# Interface replacements in a nanobody designed against Campylobacter phosphoglycolate phosphatase

Target, phosphoglycolate phosphatase from Campylobacter: MTKTILFDLDGTLIDSTFAIIEGFREAFLKFSLKYPGDELVKKQIGHPLDLIFKNLGVTKDIDELINVYKKRYGEIYLDTTTLLPNAKNAIIQANKFADLGVVTTKTSKYSKLILDKHEVLSYFGTVVGRDDVINPKPSPEPVRKALKNLGKSTENAFMIGDTKMDLISAKNAGIIAIGLSCGYGAIESLKANTKYIFDNSLDAVEFIKTFNS

Starting nanobody, numbered sequentially: EVQLVESGGGLVQPGGSLRLSCAASGFTFSRYDMSWVRQAPGKGLEWVATIRAPSGRTYYVDSVKGRFTISRDNAKKSLYLQMNSLRAEDTAVYYCARNEPGGNSLGSVDGIDHRGQGTLVTVSS

Modelled complex:
């Protein structure tokens, strides 16, 4: 039976840290807001943009701030985003035994262009971005949509992600949650949500390959 | 310019077989998932089958499982549908279709970014 593997992007397969930080810096600067610092922004990566601005203390003009963020991000993301170590090999190995999808809070257009630039887009049957759903992670909606798009049930299905939002979304959808310590999420948040934690996506894929439920 | 040209349709009795072909040009065929979709008289477009580009895995709507086989030949840039044990409800115009990369194609026609002109299959005694 062919397995199903859904991947998050930021902190799981790609490193977009520079472009994400620069987008927030520009938004805070444009609206004359005190920038909260790179470390606080990094802790938010994986949440949808509106929630990040709220968590960083913004109370109004969030749609306008998102527009400034996206404009700056759109200028630089393709040249500043890299695959994480072992991510390309993880995708190639996973393709041999599983149907693959992406579930991300990043816009689906940007997600597809990043994956295409790194020559891995064709491995994914679906890319579910923020703009494809009403309720983003930790809602099960984007996971369920990815499974539907792949024509797969919850049976032998896995979600690999680096934040608790990924893990909670997976569990709420009834699939196995696998955490990565290489990304942005705190290790204690991962441990609270799954017993399956690995350093990188390749190790997670190798575990899934031999997993019997 | 993306071009998809179907052939092999015709009139066949119930229980018969047909093999549809699709010649593709204007794009890197081996990089795209490919599908067959169909439109029965007076009805909407229905997804029938998909074959994935990198893996070669195949997927079918439940009503055709065990009777239809999708295949591809990347060297010839060709997509095929072998249709066996044909039934009256299989009567439709069949379209060769290209899936949007990373698109939402299985069980749905929403992930189709191009399709051909179609070939008519009529199953009638």
């Amino acid at each position: 039976m062919t397995k199903t593997i859904l991947f998050d992007l930021d902190g799981t397969l790609i490193d977009s840290t520079f472009a994400i930080i620069e987008g927030f810096r520009e938004a805070f600067l444009k609206f004359s807001l005190k920038y909260p610092g790179d470390e606080l922004v990094k802790k938010q990566i994986g949440h949808p943009l509106d929630l990040i601005f709220k968590n960083l203390g913004v109370t109004k003009d969030i749609d306008e701030l998102i527009n400034v963020y996206k404009k700056r991000y759109g200028e630089i993301y393709l040249d500043t985003t890299t695959l994480l170590p072992n991510a390309k090999n993880a995708i190639i190995q996973a393709n041999k035994f599983a149907d693959l999808g992406v579930v991300t809070t990043k816009t689906s257009k940007y997600s597809k262009l990043i994956l295409d630039k790194h020559e891995v887009l064709s491995y994914f049957g679906t890319v579910v971005g923020r703009d494809d759903v009403i309720n983003p992670k930790p809602s099960p909606e984007p996971v369920r949509k990815a499974l539907k798009n792949l024509g797969k049930s919850t049976e032998n299905a896995f979600m690999i992600g680096d934040t608790k939002m990924d893990l909670i979304s997976a569990k709420n959808a009834g699939i196995i949650a696998i955490g990565l310590s290489c990304g942005y999420g705190a290790i204690e948040s991962l441990k609270a949500n799954t017993k399956y934690i690995f350093d990188n996506s390749l190790d997670a894929v190798e575990f899934i390959k031999t997993f019997n439920s | 310019e993306v071009q998809l040209v179907e052939s092999g349709g015709g009139l066949v009795q119930p229980g018969g077989s047909l093999r549809l072909s699709c010649a593709a040009s204007g794009f890197t065929f081996s990089r795209y998932d490919m599908s067959w979709v169909r439109q029965a008289p007076g009805k909407g477009l229905e997804w029938v089958a998909t074959i994935r580009a990198p893996s070669g895995r195949t997927y079918y709507v439940d009503s055709v499982k065990g009777r239809f086989t999708i295949s591809r030949d990347n060297a010839k840039k060709s997509l095929y549908l072998q249709m066996n044990s044909l039934r009256a409800e299989d009567t439709a115009v069949y379209y060769c279709a290209r899936n949007e990369p990373g698109g939402n194609s299985l069980g749905s026609v929403d992930g189709i970014d191009h399709r051909g002109q179609g070939t008519l299959v009529t199953v009638s005694s």

All structures and changes in binding described here were predicted by computation, and none was measured.

## Arginine 57 to leucine, glycine 102 to tryptophan, leucine 106 to tyrosine

In the binder's CDR2 loop, Arg57 formed a salt bridge with target Asp99 and contacted Thr2 and Asn95. In CDR3, Gly102 and Leu106 made backbone hydrogen bonds with target Val127 and Asn149, respectively. Grafting these replacements onto the starting design greatly loosened its predicted grip. No reliable binding pose emerged, possibly because a charge pair was lost while bulky rings crowded CDR3.

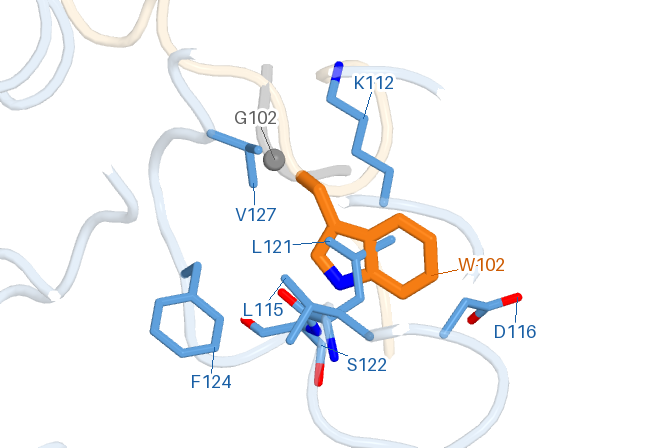
Glycine 102 to tryptophan, overlaid on the earlier pose (old residue gray, new orange), with target residues including Lys112, Leu121 and Val127 in blue. These views use one predicted model apiece and draw its polar contacts as dashes; the text goes by what most predictions agree on, which may be fewer bonds.

## Glutamate 100 to arginine, leucine 106 to glycine

In CDR3, Glu100 paired with target Lys112, and Leu106 rested against target Leu150. With both replaced, the binder was predicted to bind far worse. It could not be placed confidently; arginine probably repelled the lysine, and glycine offered no side chain for packing.

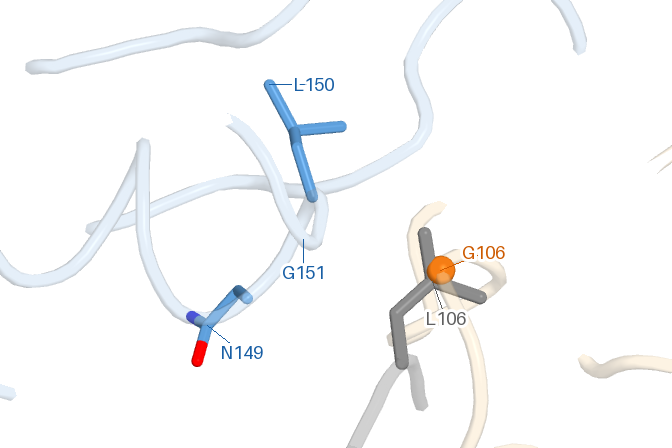
Leucine 106 to glycine beside target Asn149, Leu150 and Gly151.

## Proline 54 to methionine, arginine 57 to lysine, glycine 102 to threonine

Pro54 in CDR2 lay against target Ser122 and Tyr123, while Arg57 and Gly102 held target Asp99 and Val127. The prediction was a probable large impairment, with no settled pose. Keeping a positive charge at position 57 was apparently not enough in this combination.

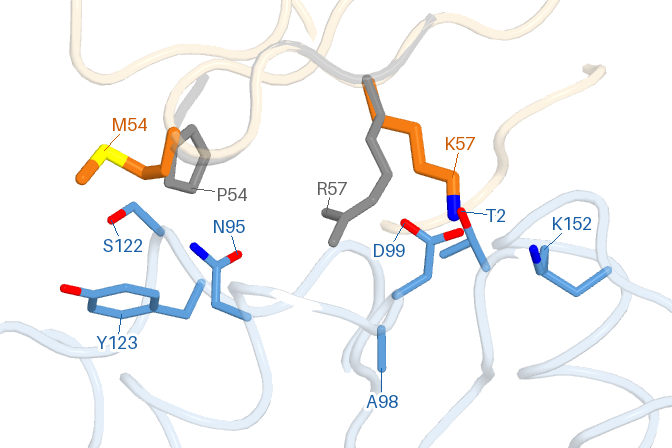
Arginine 57 to lysine and proline 54 to methionine, overlaid on the earlier pose near target Asp99, Ser122 and Tyr123.

## Proline 54 to aspartate, asparagine 104 to arginine

Pro54 contacted target Ser122 and Tyr123, whereas Asn104 in CDR3 only grazed target Thr126 and Asn149. Versus the running best, this mutant was predicted to bind far worse. Its placement was uncertain, perhaps because a carboxylate suited the proline's packing site poorly.

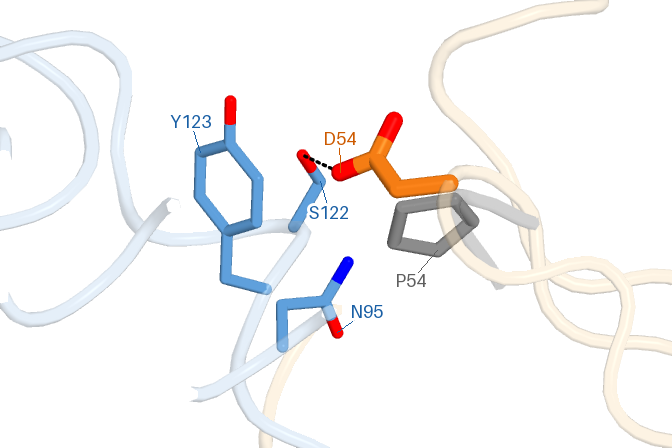
Proline 54 to aspartate beside target Asn95, Ser122 and Tyr123.

## Proline 54 to glutamine, serine 55 to leucine, glycine 102 to methionine

Pro54 met target Ser122 and Tyr123, its neighbor Ser55 brushed target Asn95, and Gly102 bonded to target Val127. Adding these replacements to the running best sharply weakened its modelled grip. No dependable pose was found; methionine may have been too long for the close backbone pairing.

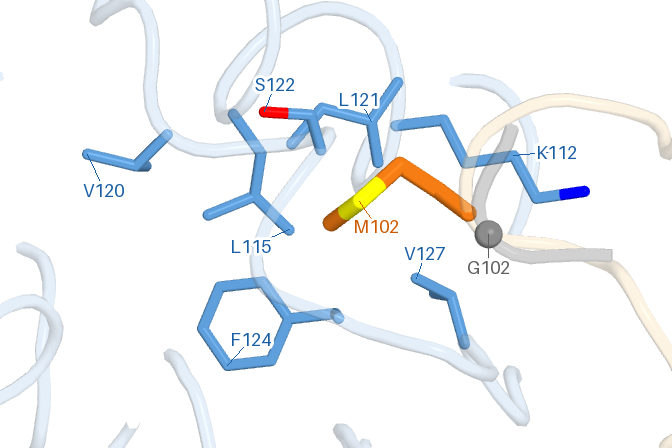
Glycine 102 to methionine, overlaid on the earlier pose near target Leu121, Phe124 and Val127.

## Arginine 52 to glutamate, proline 101 to methionine

Arg52 in CDR2 formed a salt bridge with target Asp99, and Pro101 in CDR3 leaned on target Leu121. With these replacements in place, much weaker binding was expected. The complex was poorly defined, plausibly because glutamate brought a like charge toward Asp99.

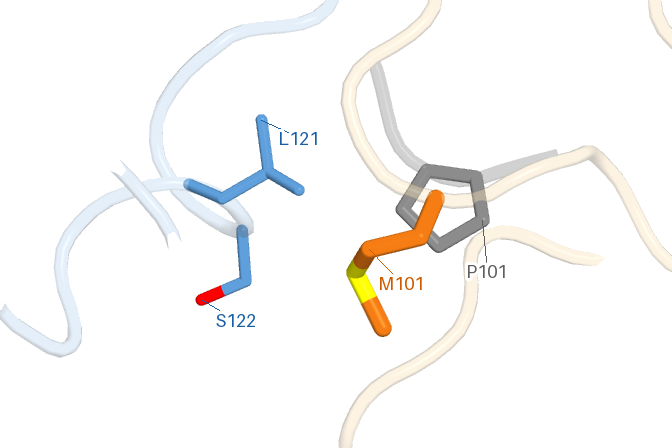
Proline 101 to methionine, overlaid on the earlier pose near target Leu121 and Ser122.

## Arginine 57 to tyrosine, tyrosine 59 to leucine, serine 105 to histidine

Arg57 and Tyr59 in CDR2 both engaged target Asp99, while Ser105 in CDR3 skimmed target Asn149. Modelling indicated a probable severe impairment. It gave no trustworthy pose, perhaps because Asp99 lost both a charged partner and a hydrogen bond.

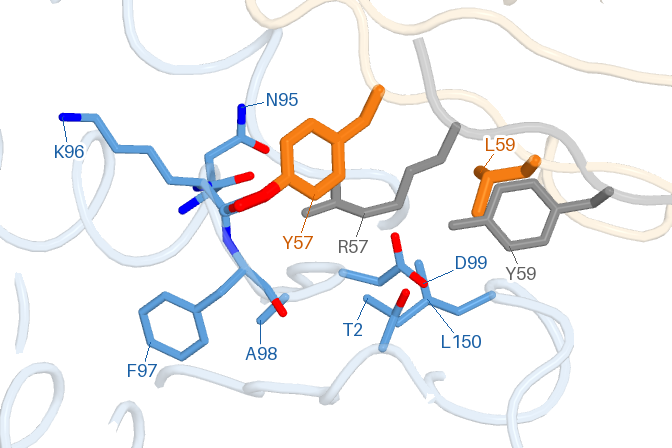
Arginine 57 to tyrosine and tyrosine 59 to leucine near target Thr2, Asn95 and Asp99.

## Aspartate 33 to asparagine, glycine 103 to serine, serine 105 to glycine

Asp33 in CDR1 had no lasting target contact, and Gly103 and Ser105 scarcely reached target Gly125 and Asn149. Against the running best, still the starting design, computed binding was far worse. The pose became uncertain, which these sparse contacts did not explain.

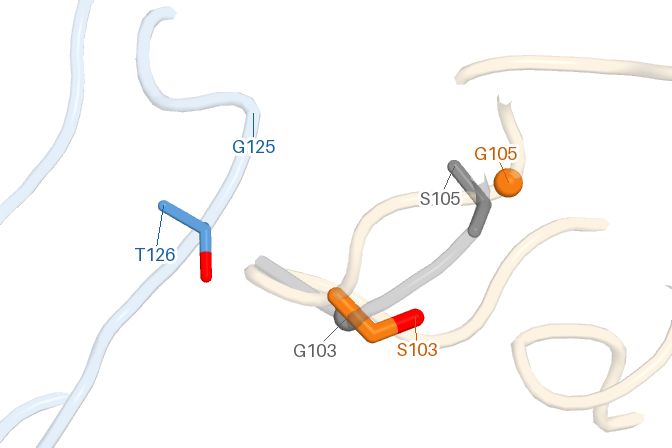
Glycine 103 to serine and serine 105 to glycine, with target Gly125 and Thr126.

## Glycine 102 to alanine, asparagine 104 to valine

Gly102 paired with a target strand at Val127, and Asn104 lightly touched target Thr126 and Asn149. Grafting both replacements onto the running best improved its predicted grip, and both were carried forward.

Ala102 kept the backbone bond and added packing against target Thr126 and Val127. Val104 lay against target Gly125 and bonded to its backbone, while the binder's Pro101 backbone gained a bond to target Lys112. A methyl group plausibly fitted where larger side chains had not, although neither replacement was tested alone.

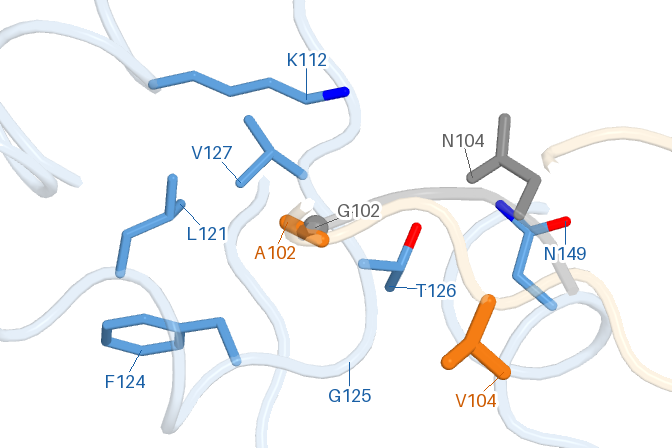
Glycine 102 to alanine and asparagine 104 to valine beside target Gly125, Thr126 and Val127.

## Arginine 31 to tyrosine, arginine 57 to tyrosine, leucine 106 to tyrosine

Arg31 in CDR1 grazed target Ser122, Arg57 held target Asp99 and nearby backbone, and Leu106 covered target Leu150 and Gly151. With the tyrosines in place, predicted binding was far worse. No clear pose remained, possibly because tyrosine could not reproduce the charge and hydrogen bonding of Arg57.

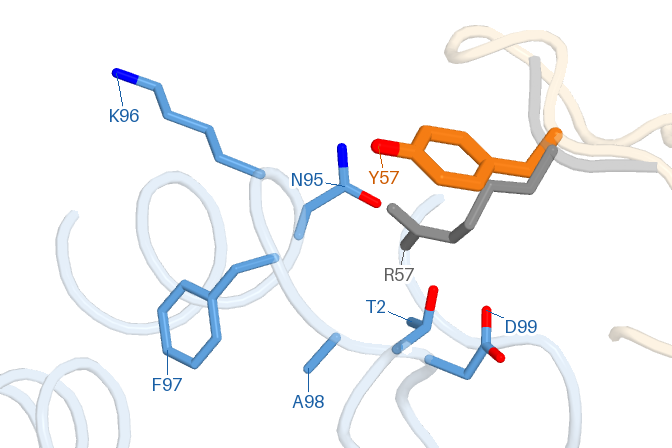
Arginine 57 to tyrosine, overlaid on the earlier pose near target Asn95, Ala98 and Asp99.

## Alanine 102 to glycine, leucine 106 to aspartate

Ala102 sat against target Thr126 and Val127, and Leu106 against target Leu150 and Gly151. The computed result was a probable large impairment, without a reliable pose. Both replacements removed nonpolar surface, so lost packing was a likely cause.

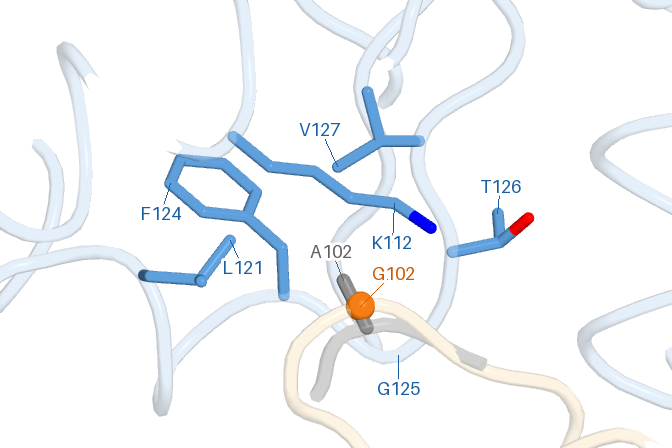
Alanine 102 to glycine near target Leu121, Thr126 and Val127.

## Proline 101 to leucine, serine 105 to glycine, glycine 107 to lysine

In CDR3, Pro101 contacted target Leu121 and Lys112, Ser105 brushed target Asn149, and Gly107 had no stable partner. Versus the running best, this mutant was predicted to bind better, and its replacements were retained.

Leu101 still met target Leu121 but lost the bond to Lys112. Gly105 and Lys107 bonded to the target backbone at Asn149 and Gly151, respectively. The binder also gained a salt bridge from Arg31 to target Asp116, and links from Glu100 and Ala102 to target Lys112, while Val104 and Leu106 released target Gly125 and Gly151. Greater backbone freedom may have let the loop settle differently.

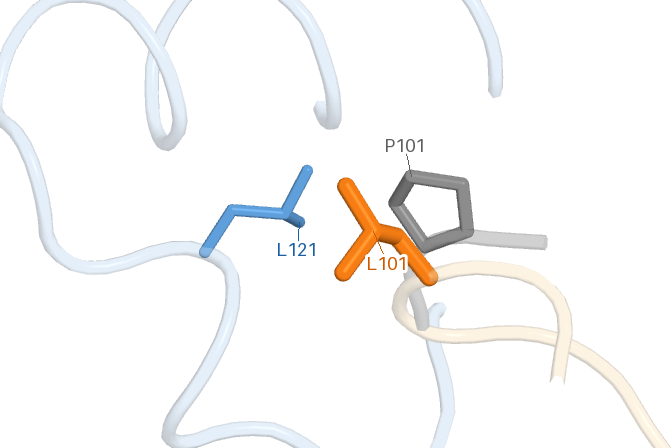
Proline 101 to leucine beside target Leu121.

## Proline 54 to leucine, serine 55 to leucine

Pro54 now touched target Asn95, Ser122 and Tyr123, while Ser55 only skimmed Asn95. Introducing both leucines loosened the predicted grip, and they were dropped. Leu54 lost target Asn95, although Leu55 packed against it and target Lys96, and hydrogen bonds appeared elsewhere. The contacts did not explain the decline; proline's rigidity may have mattered.

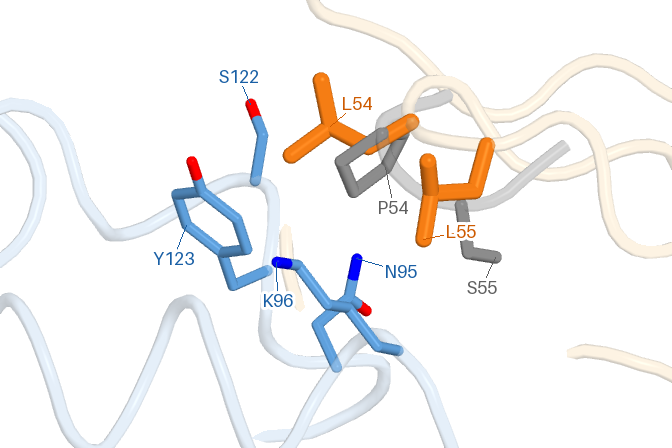
Proline 54 to leucine and serine 55 to leucine near target Asn95, Lys96, Ser122 and Tyr123.

## Serine 55 to threonine, alanine 102 to leucine, glycine 103 to arginine

Ser55 grazed target Asn95, Ala102 nestled among target Leu121, Thr126 and Val127, and the Gly103 backbone bonded to target Gly125 and Thr126. With these replacements, the binder was expected to bind far worse. It found no convincing placement, suggesting too little room along the target strand.

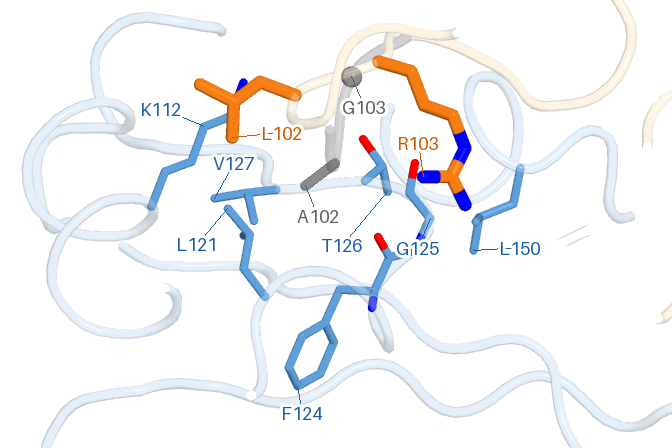
Alanine 102 to leucine and glycine 103 to arginine, overlaid on the earlier pose near target Gly125, Thr126 and Val127.

## Serine 55 to aspartate, tyrosine 59 to methionine, glycine 105 to arginine

Ser55 lay near target Asn95, while Tyr59 and Gly105 hydrogen-bonded to target Asp99 and Asn149, respectively. The prediction pointed to a severe impairment and left the pose unresolved. Methionine lacked the tyrosine hydroxyl, and arginine may have disturbed the backbone pairing at position 105.

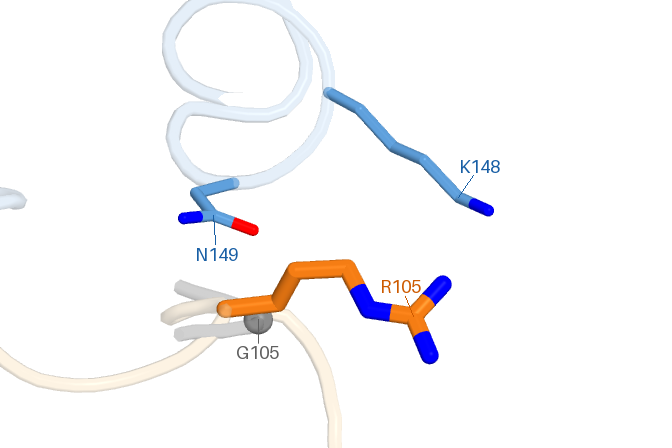
Glycine 105 to arginine beside target Lys148 and Asn149.

## Arginine 31 to lysine, tyrosine 32 to histidine, alanine 53 to proline

Arg31 paired with target Asp116, whereas Tyr32 in CDR1 and Ala53 in CDR2 made no persistent contact. Compared with the running best, this mutant was predicted to bind better and took its place.

Lys31 kept the salt bridge, His32 remained unengaged, and Pro53 just reached target Ser122. Binder Arg52 gained a bond to the target's Tyr123 backbone, and Leu101 a backbone bond to target Lys112, while Gly103 lost its bond to target Gly125. Proline may have stiffened CDR2, but its contribution was not isolated.

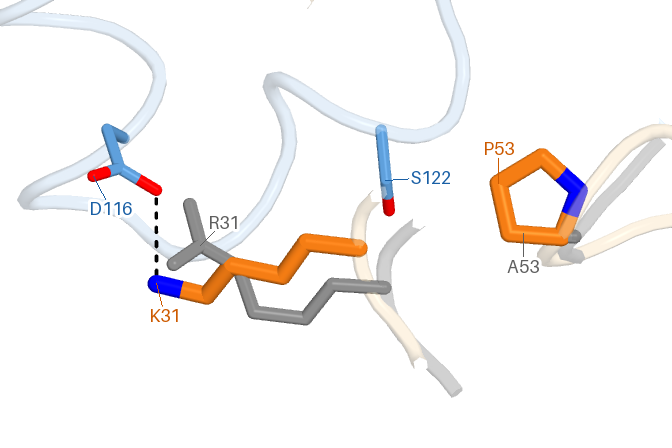
Arginine 31 to lysine and alanine 53 to proline near target Asp116 and Ser122.

## Lysine 31 to arginine, alanine 102 to glycine, lysine 107 to glutamine

Lys31 paired with target Asp116, Ala102 packed among target Leu121, Thr126 and Val127, and Lys107 bonded to target Gly151. Grafting these replacements onto the running best greatly weakened its predicted grip. Arg31 preserved the salt bridge, and Gln107 bonded to target Leu150 instead. Gly102 kept its bond to target Val127 but lost its packing and a bond to target Lys112, making the missing methyl group a likely, though unproven, cause.

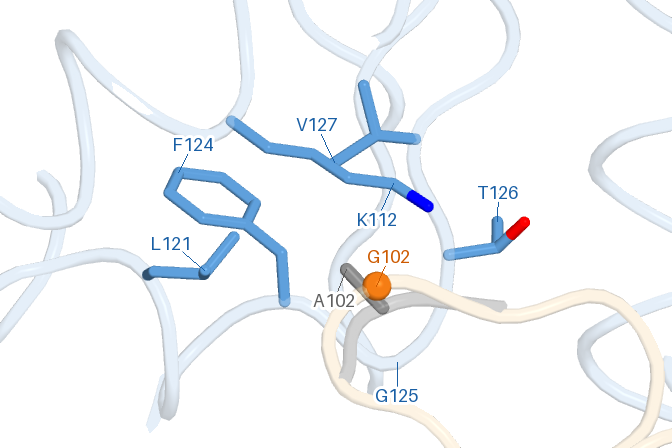
Alanine 102 to glycine near target Lys112, Leu121, Thr126 and Val127.

## The overall best design and the target's preferences

The best design carried Lys31, His32, Pro53, Leu101, Ala102, Val104, Gly105 and Lys107. Its interface was confidently modelled, and it was predicted to bind far better than the starting nanobody.

Final sequence: EVQLVESGGGLVQPGGSLRLSCAASGFTFSKHDMSWVRQAPGKGLEWVATIRPPSGRTYYVDSVKGRFTISRDNAKKSLYLQMNSLRAEDTAVYYCARNELAGVGLKSVDGIDHRGQGTLVTVSS

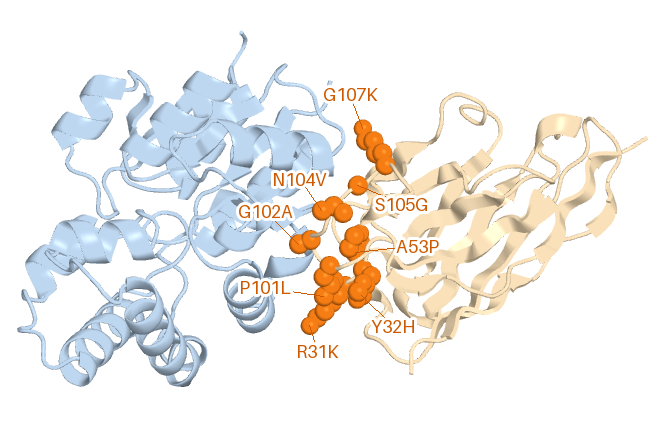
The final complex, with the target pale blue, the binder pale orange and side chains that differ from the start as orange spheres.

The predictions favored complementary partners for the target's charges: binder Arg57 and Tyr59 for Asp99, Glu100 for Lys112, and a positive residue at 31 for Asp116. They also favored binder Pro54 against target Ser122 and Tyr123, whose backbones Arg52 ultimately bonded.

In CDR3, they favored small residues that allowed backbone hydrogen bonding, namely Ala102, Gly103 and Gly105. Around these, nonpolar Leu101, Val104 and Leu106 met target Leu121, Asn149 and Leu150, and Lys107 reached target Gly151.

They disfavored mutants that reversed the binder's charge at 52 or 100, replaced Pro54, Arg57, Tyr59 or Leu106, enlarged Gly103, or put anything larger or smaller than alanine at 102. Because every mutant combined replacements, these preferences for individual positions remained inferences.